User: The target is a nitroreductase family protein from Peptoniphilus: MEINNFETLENYGVFDVFSSVRYAPSHKNFQPWRFVLKGSEVHAYMVKSDEDSRSLIDMGVILFYMEEMLKTMGIEKKWTIDLKDDGKYYYIGSFTL

The starting minibinder is: SSERELKYLKLMVMLGRFIPMLKFFMKKHGIDFGGDDFFDFVFDFDEDVDDEEIKKKLKYFKKIVKKYFKKGDDDYKKLMKLLDEMMKILKELQ

Here is the predicted structure of the unmutated complex.
């Protein structure tokens, strides 16, 4: 689990969404997602493995569920998907709170 | 990673977004396709899935969306937009 600024997330009222995502089920319980808050920007990364294609599907699923959970809180934000190879991780995308 | 590889990986993320969206919209419209096994069948990918298998699944999804959703429906538009984007990426990989 990478750096998360929980005080900033709490100030935006979205802490419960990110808490729920942290414990979401995944293929073989890999939980390949890592979220980093940089200012008001949430960035999503995926840990690389021997099953990257399957983990990337899990990333897609979790990003969709995050958008839907935020929508129920009156926050309509969409992920901008921008795949980049970032060494140990794949960078997946971001949105601004 | 190569530009081609990153496009393939992006396609996987988009597939992962599409499936729960389709499932959610089908439930919203009162359509239930035999539960979670349908989605496991569709996304039973190993690392060696080729372009033709993906193309076949996208075409199947297109038929499903056209069969159960009306063209003027926002849900139809959202699903078809994502499918068309995935097909475009797949064409660029070929």
């Amino acid at each position: 689990m990478e750096i998360n600024n929980f005080e900033t997330l709490e100030n935006y009222g979205v802490f419960d969404v990110f808490s729920s995502v942290r414990y979401a089920p995944s293929h073989k319980n890999f939980q390949p997602w890592r979220f980093v808050l940089k200012g008001s920007e949430v960035h999503a990364y995926m840990v690389k493995s021997d099953e990257d294609s399957r983990s990337l599907i899990d990333m897609g699923v979790i990003l969709f569920y995050m958008e839907e959970m935020l929508k129920t809180m009156g926050i309509e934000k969409k992920w901008t998907i921008d795949l980049k190879d970032d060494g140990k991780y794949y960078y997946i995308g971001s949105f601004t709170l | 990673s190569s530009e081609r590889e990153l496009k393939y990986l992006k396609l996987m993320v988009m597939l992962g977004r599409f499936i729960p969206m389709l499932k959610f919209f089908m439930k919203k419209h009162g359509i239930d396709f035999g539960g979670d096994d349908f989605f496991d069948f569709v996304f039973d990918f190993d690392e060696d899935v080729d372009d033709e298998e993906i193309k076949k699944k996208l075409k199947y999804f297109k038929k499903i969306v056209k069969k159960y959703f009306k063209k003027g429906d926002d849900d139809y538009k959202k699903l078809m937009k994502l499918l068309d984007e995935m097909m475009k990426i797949l064409k660029e990989l070929q």

Where do they meet?

Model: The binder's first helix lies along a largely hydrophobic target surface, including helical residues L56, I57, G60, V61 and F64, with L83 and Y90 nearby. All structures and outcomes here are computational predictions, not measurements.

Each step alters the template, the best binder so far. Substituted residues are the binder's, and the partners they contact are the target's.

User: What do G16H and E47K do together?

Model: The modelled interface deteriorates sharply. G16 had a backbone hydrogen bond with V61, and E47 touched E51, D52 and S53. The variant has no reliable placement. Histidine may crowd the closely set helices, but either substitution could be responsible.

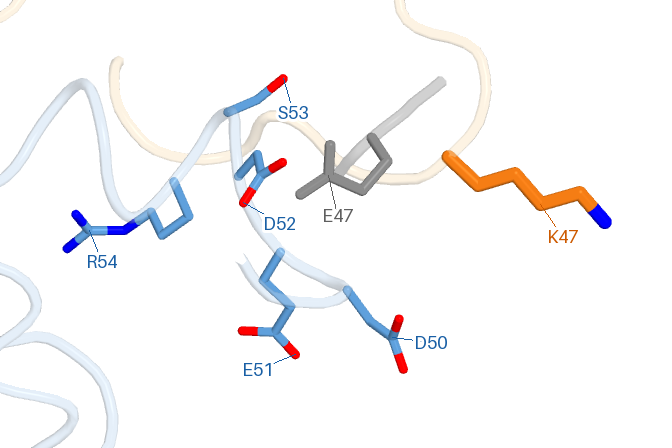
E47K near target E51, D52 and S53, with the variant laid onto the earlier pose, the old side chain gray, the new orange and the target blue. Dashes in these pictures mark polar contacts in a single prediction; some don't hold up in repeat predictions, and the text doesn't count them.

User: And F43M?

Model: The calculation is indifferent. Phenylalanine only grazed R54, while flexible methionine rests against R54 and I57, to no evident benefit.

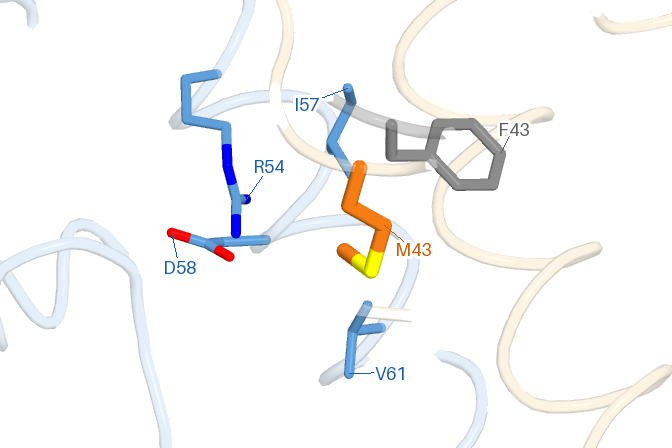
F43M beside target R54 and I57.

User: What about L9K?

Model: The modelled interface improves, and this becomes the template. Lysine meets L56, L83 and Y90 just as leucine did, while binder M12 loses S53, so the contacts don't explain the gain. Perhaps a long side chain with a polar tip can cover these residues and still reach water.

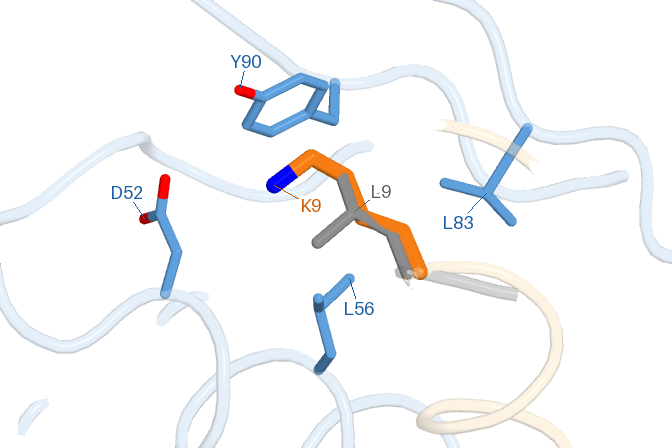
L9K among target L56, L83 and Y90.

User: L6I with F24M?

Model: The pair scores about level with the template. Position 6 keeps L83 but loses K84, and position 24 adds E68 to its F64 contact. Binder K10 and V13 also lose their contacts with L83 and I81, respectively.

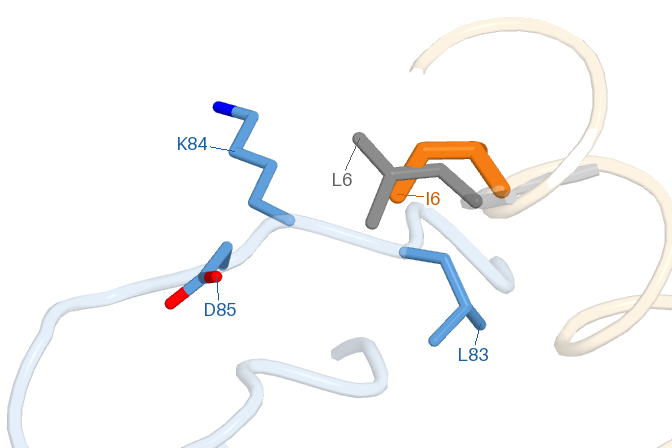
L6I near target L83 and K84.

User: How do S1W and F24I fare?

Model: Predicted stability hardly moves. Tryptophan gives up serine's hydrogen bonds to D85 and spreads across L83, K84, D85 and Y90, while binder K9 loses L83 and Y90. Isoleucine still meets F64. Gains and losses may cancel.

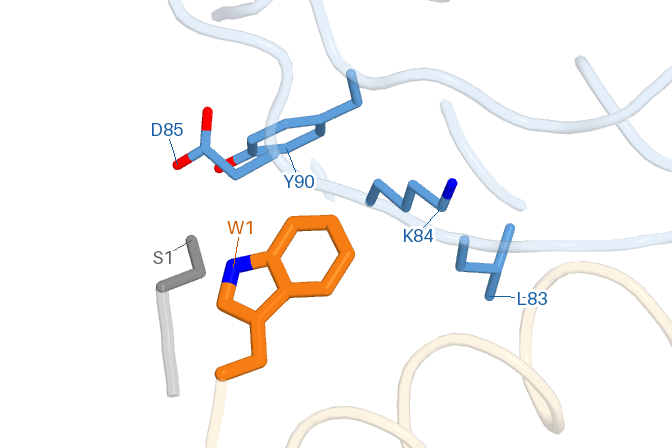
S1W with target L83, K84, D85 and Y90.

User: And M12L plus R17Q?

Model: Together they are predicted to stabilize the complex, and both enter the template. Leucine keeps L56 and adds S53. Glutamine stays against G60 but lacks arginine's salt bridge to E67. An exposed salt bridge competes with water and may be worth little, though this step cannot apportion the credit.

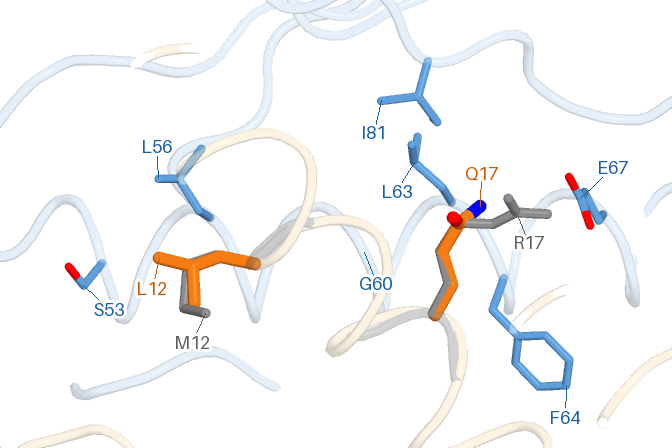
M12L and R17Q with target S53, L56, G60 and E67.

User: What does F38L do?

Model: It is expected neither to help nor to hurt. Neither side chain makes lasting contact with the target.

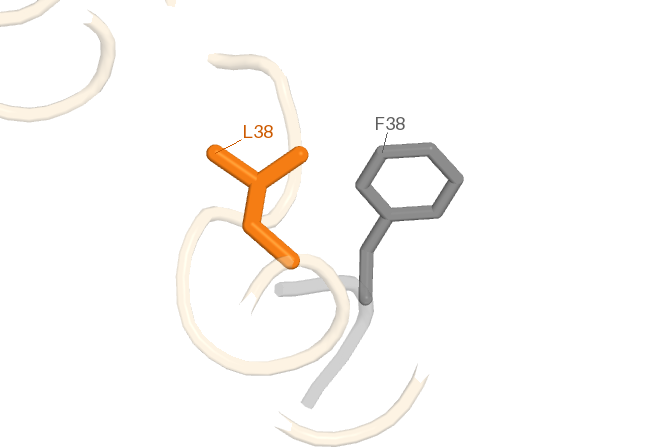
F38L, with the old binder laid onto the new pose and no target residue close enough to draw.

User: D32P with F43Y?

Model: The score is much the same. Position 32 stays off the interface. F43 has no persistent partner in this template, whereas tyrosine lies against R54 and hydrogen-bonds to it and D58. These bonds may merely replace bonds to water.

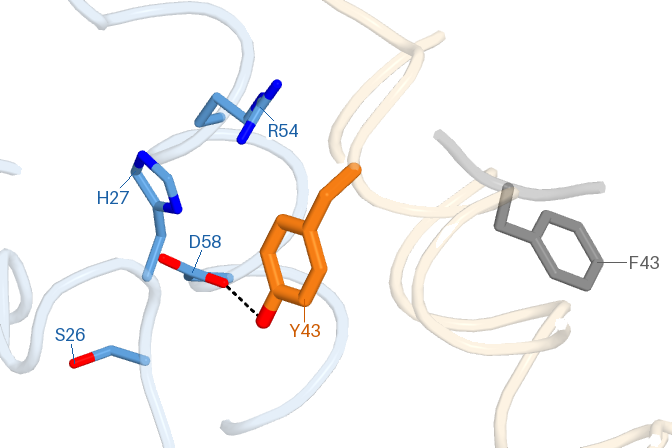
F43Y near target R54 and D58, with the old binder laid onto the new pose.

User: What about L12Y?

Model: It is neither favored nor disfavored by the calculation. Tyrosine covers S53 and L56 as leucine does, suggesting room for a ring but no reward for one.

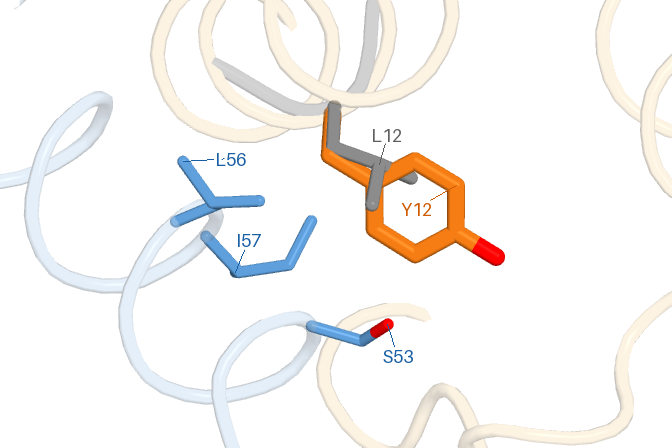
L12Y beside target S53 and L56.

User: And M14L?

Model: The modelled interface holds steady. Leucine reaches I81, where methionine had no regular partner, but this hydrophobic contact is too little to change the template.

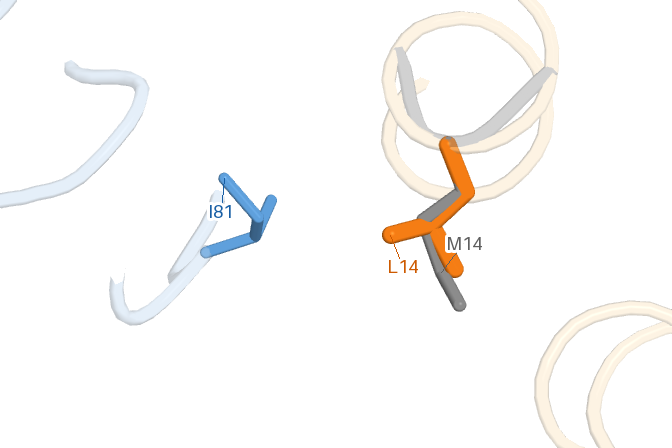
M14L next to target I81.

User: L12M together with D40G?

Model: The variant is comparable by the score. Methionine keeps L56 and trades S53 for I57, and position 40 stays clear of the target. This hints that R17Q drove the earlier gain, although D40G clouds the comparison.

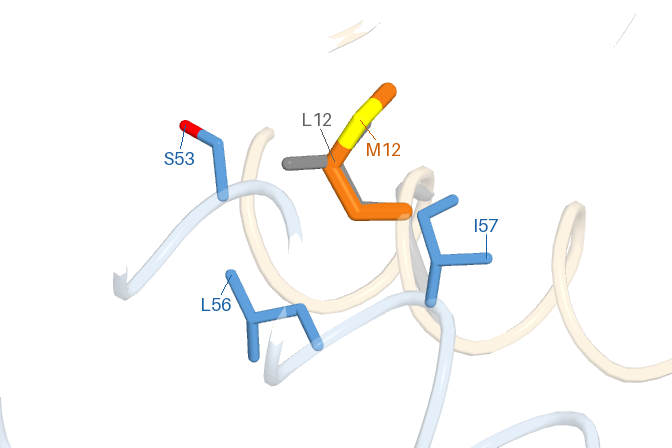
L12M with target S53, L56 and I57.

User: How about K28R and D37K?

Model: No real change is predicted. The binder becomes more positive, but neither position engages the target before or after.

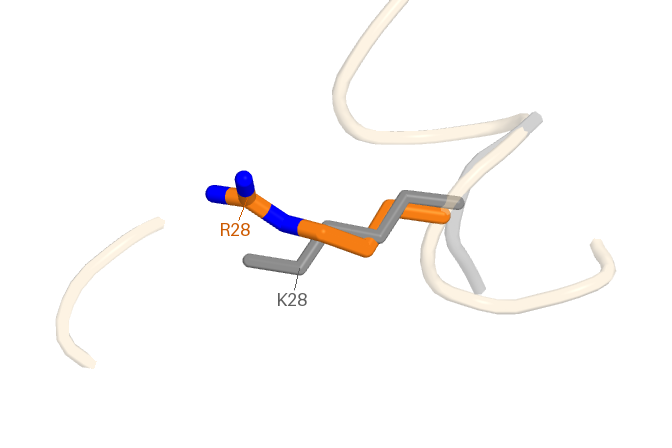
K28R, with no target residue near enough to draw.

User: What does M21W do?

Model: It is expected to hurt, so M21 stays. Both side chains lie against F64, and the contacts show no clear cause. The bulky, rigid indole may fit less well than pliable methionine.

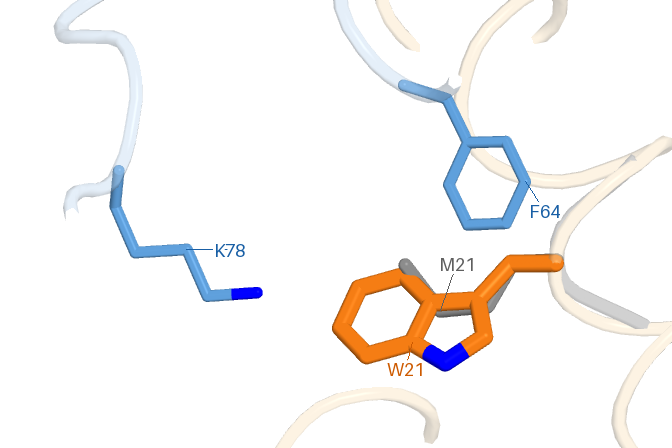
M21W with the target's F64 and K78.

User: S1I with F24N?

Model: The calculation has no preference. Isoleucine replaces serine's hydrogen bonds to D85 and Y90 with nonpolar contact, and asparagine still touches F64. Position 24 apparently needs no ring.

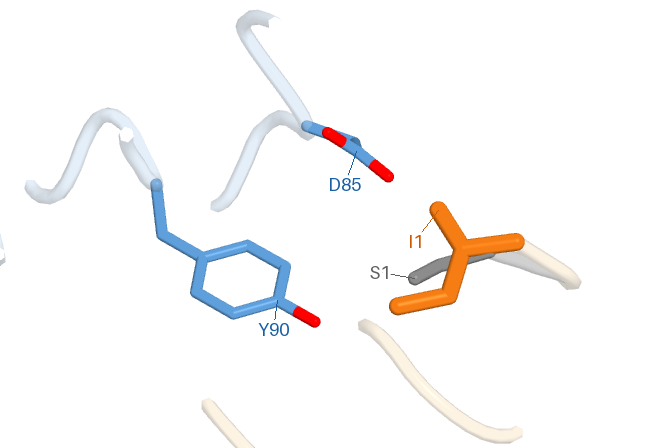
S1I beside target D85 and Y90.

User: And M21Q plus F45R?

Model: The complex is predicted to be about as stable. Glutamine, similar to methionine in size, keeps F64. Arginine loses phenylalanine's contact with I57 and sits near the positive R54. Possibly in compensation, binder L12 picks up I57, and binder K78 is no longer near the like-charged target K71.

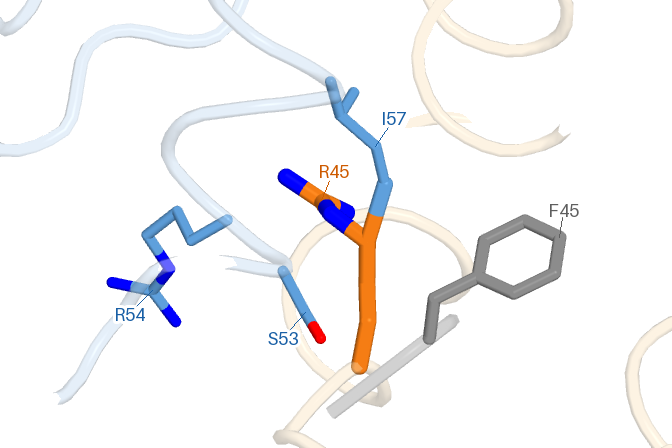
F45R near target R54 and I57.

User: What about G16T and M21G?

Model: The pair is far inferior by the score. Threonine touches I57 but loses glycine's backbone hydrogen bond with V61, and position 21 now scarcely reaches F64. Binder L12, V13 and P20 lose S53, I92 and V61, respectively, while M14 and Q17 gain partners. A branched side chain may push the helices out of alignment, but lost packing at 21 could also matter.

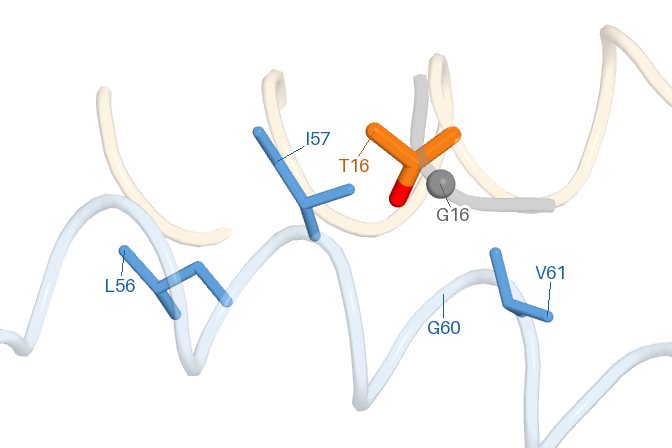
G16T among target I57, G60 and V61.

User: And K9E with F24L?

Model: The modelled interface is about as good as before. Glutamate keeps L56 and Y90, hydrogen-bonds to Y90 and loses L83. Leucine touches F64 and E68, and binder S1 lets go of D85. Since reversing the charge is tolerated here, positive charge is probably not why lysine was favored.

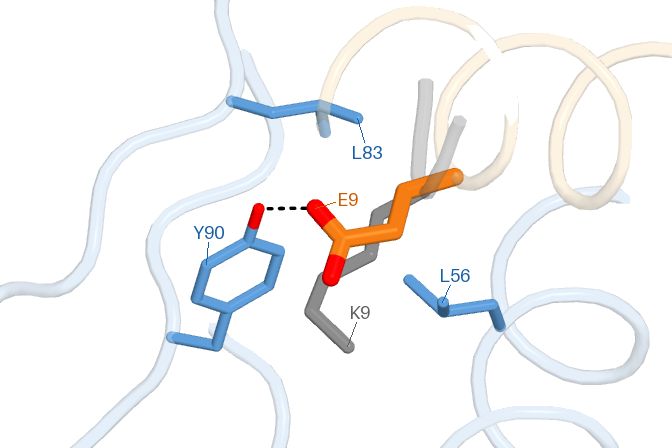
K9E with target L56, L83 and Y90.

User: Which design comes out best?

Model: The template carrying L9K, M12L and R17Q, which is far superior to the start by the score and has a confidently predicted interface: SSERELKYKKLLVMLGQFIPMLKFFMKKHGIDFGGDDFFDFVFDFDEDVDDEEIKKKLKYFKKIVKKYFKKGDDDYKKLMKLLDEMMKILKELQ

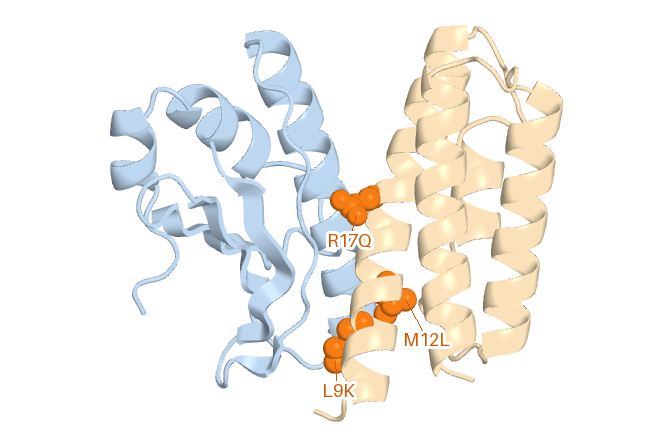
The final complex, with the target pale blue, the binder pale orange and side chains that differ from the start as orange spheres.

User: So what does this target want from a binder?

Model: The predictions favor one closely seated helix. Binder L6, K10, L12 and V13 together cover the target's L56, I81, L83 and I92, G16 sits at V61, and P20, M21 and F24 gather around F64.

They favor a long, polar-tipped side chain at 9, a hydrophobic one at 12, and a slim, flexible one at 21. Glutamine suits 17, with no apparent need for a salt bridge to E67. Positions 1 and 24 accept varied chemistry, and extra contacts from 14 or 43 bring no predicted gain.

Avoid tryptophan at 21 and be wary of any side chain at 16. Both large setbacks replace G16, though each includes a second substitution, so glycine at 21 and lysine at 47 also remain suspect.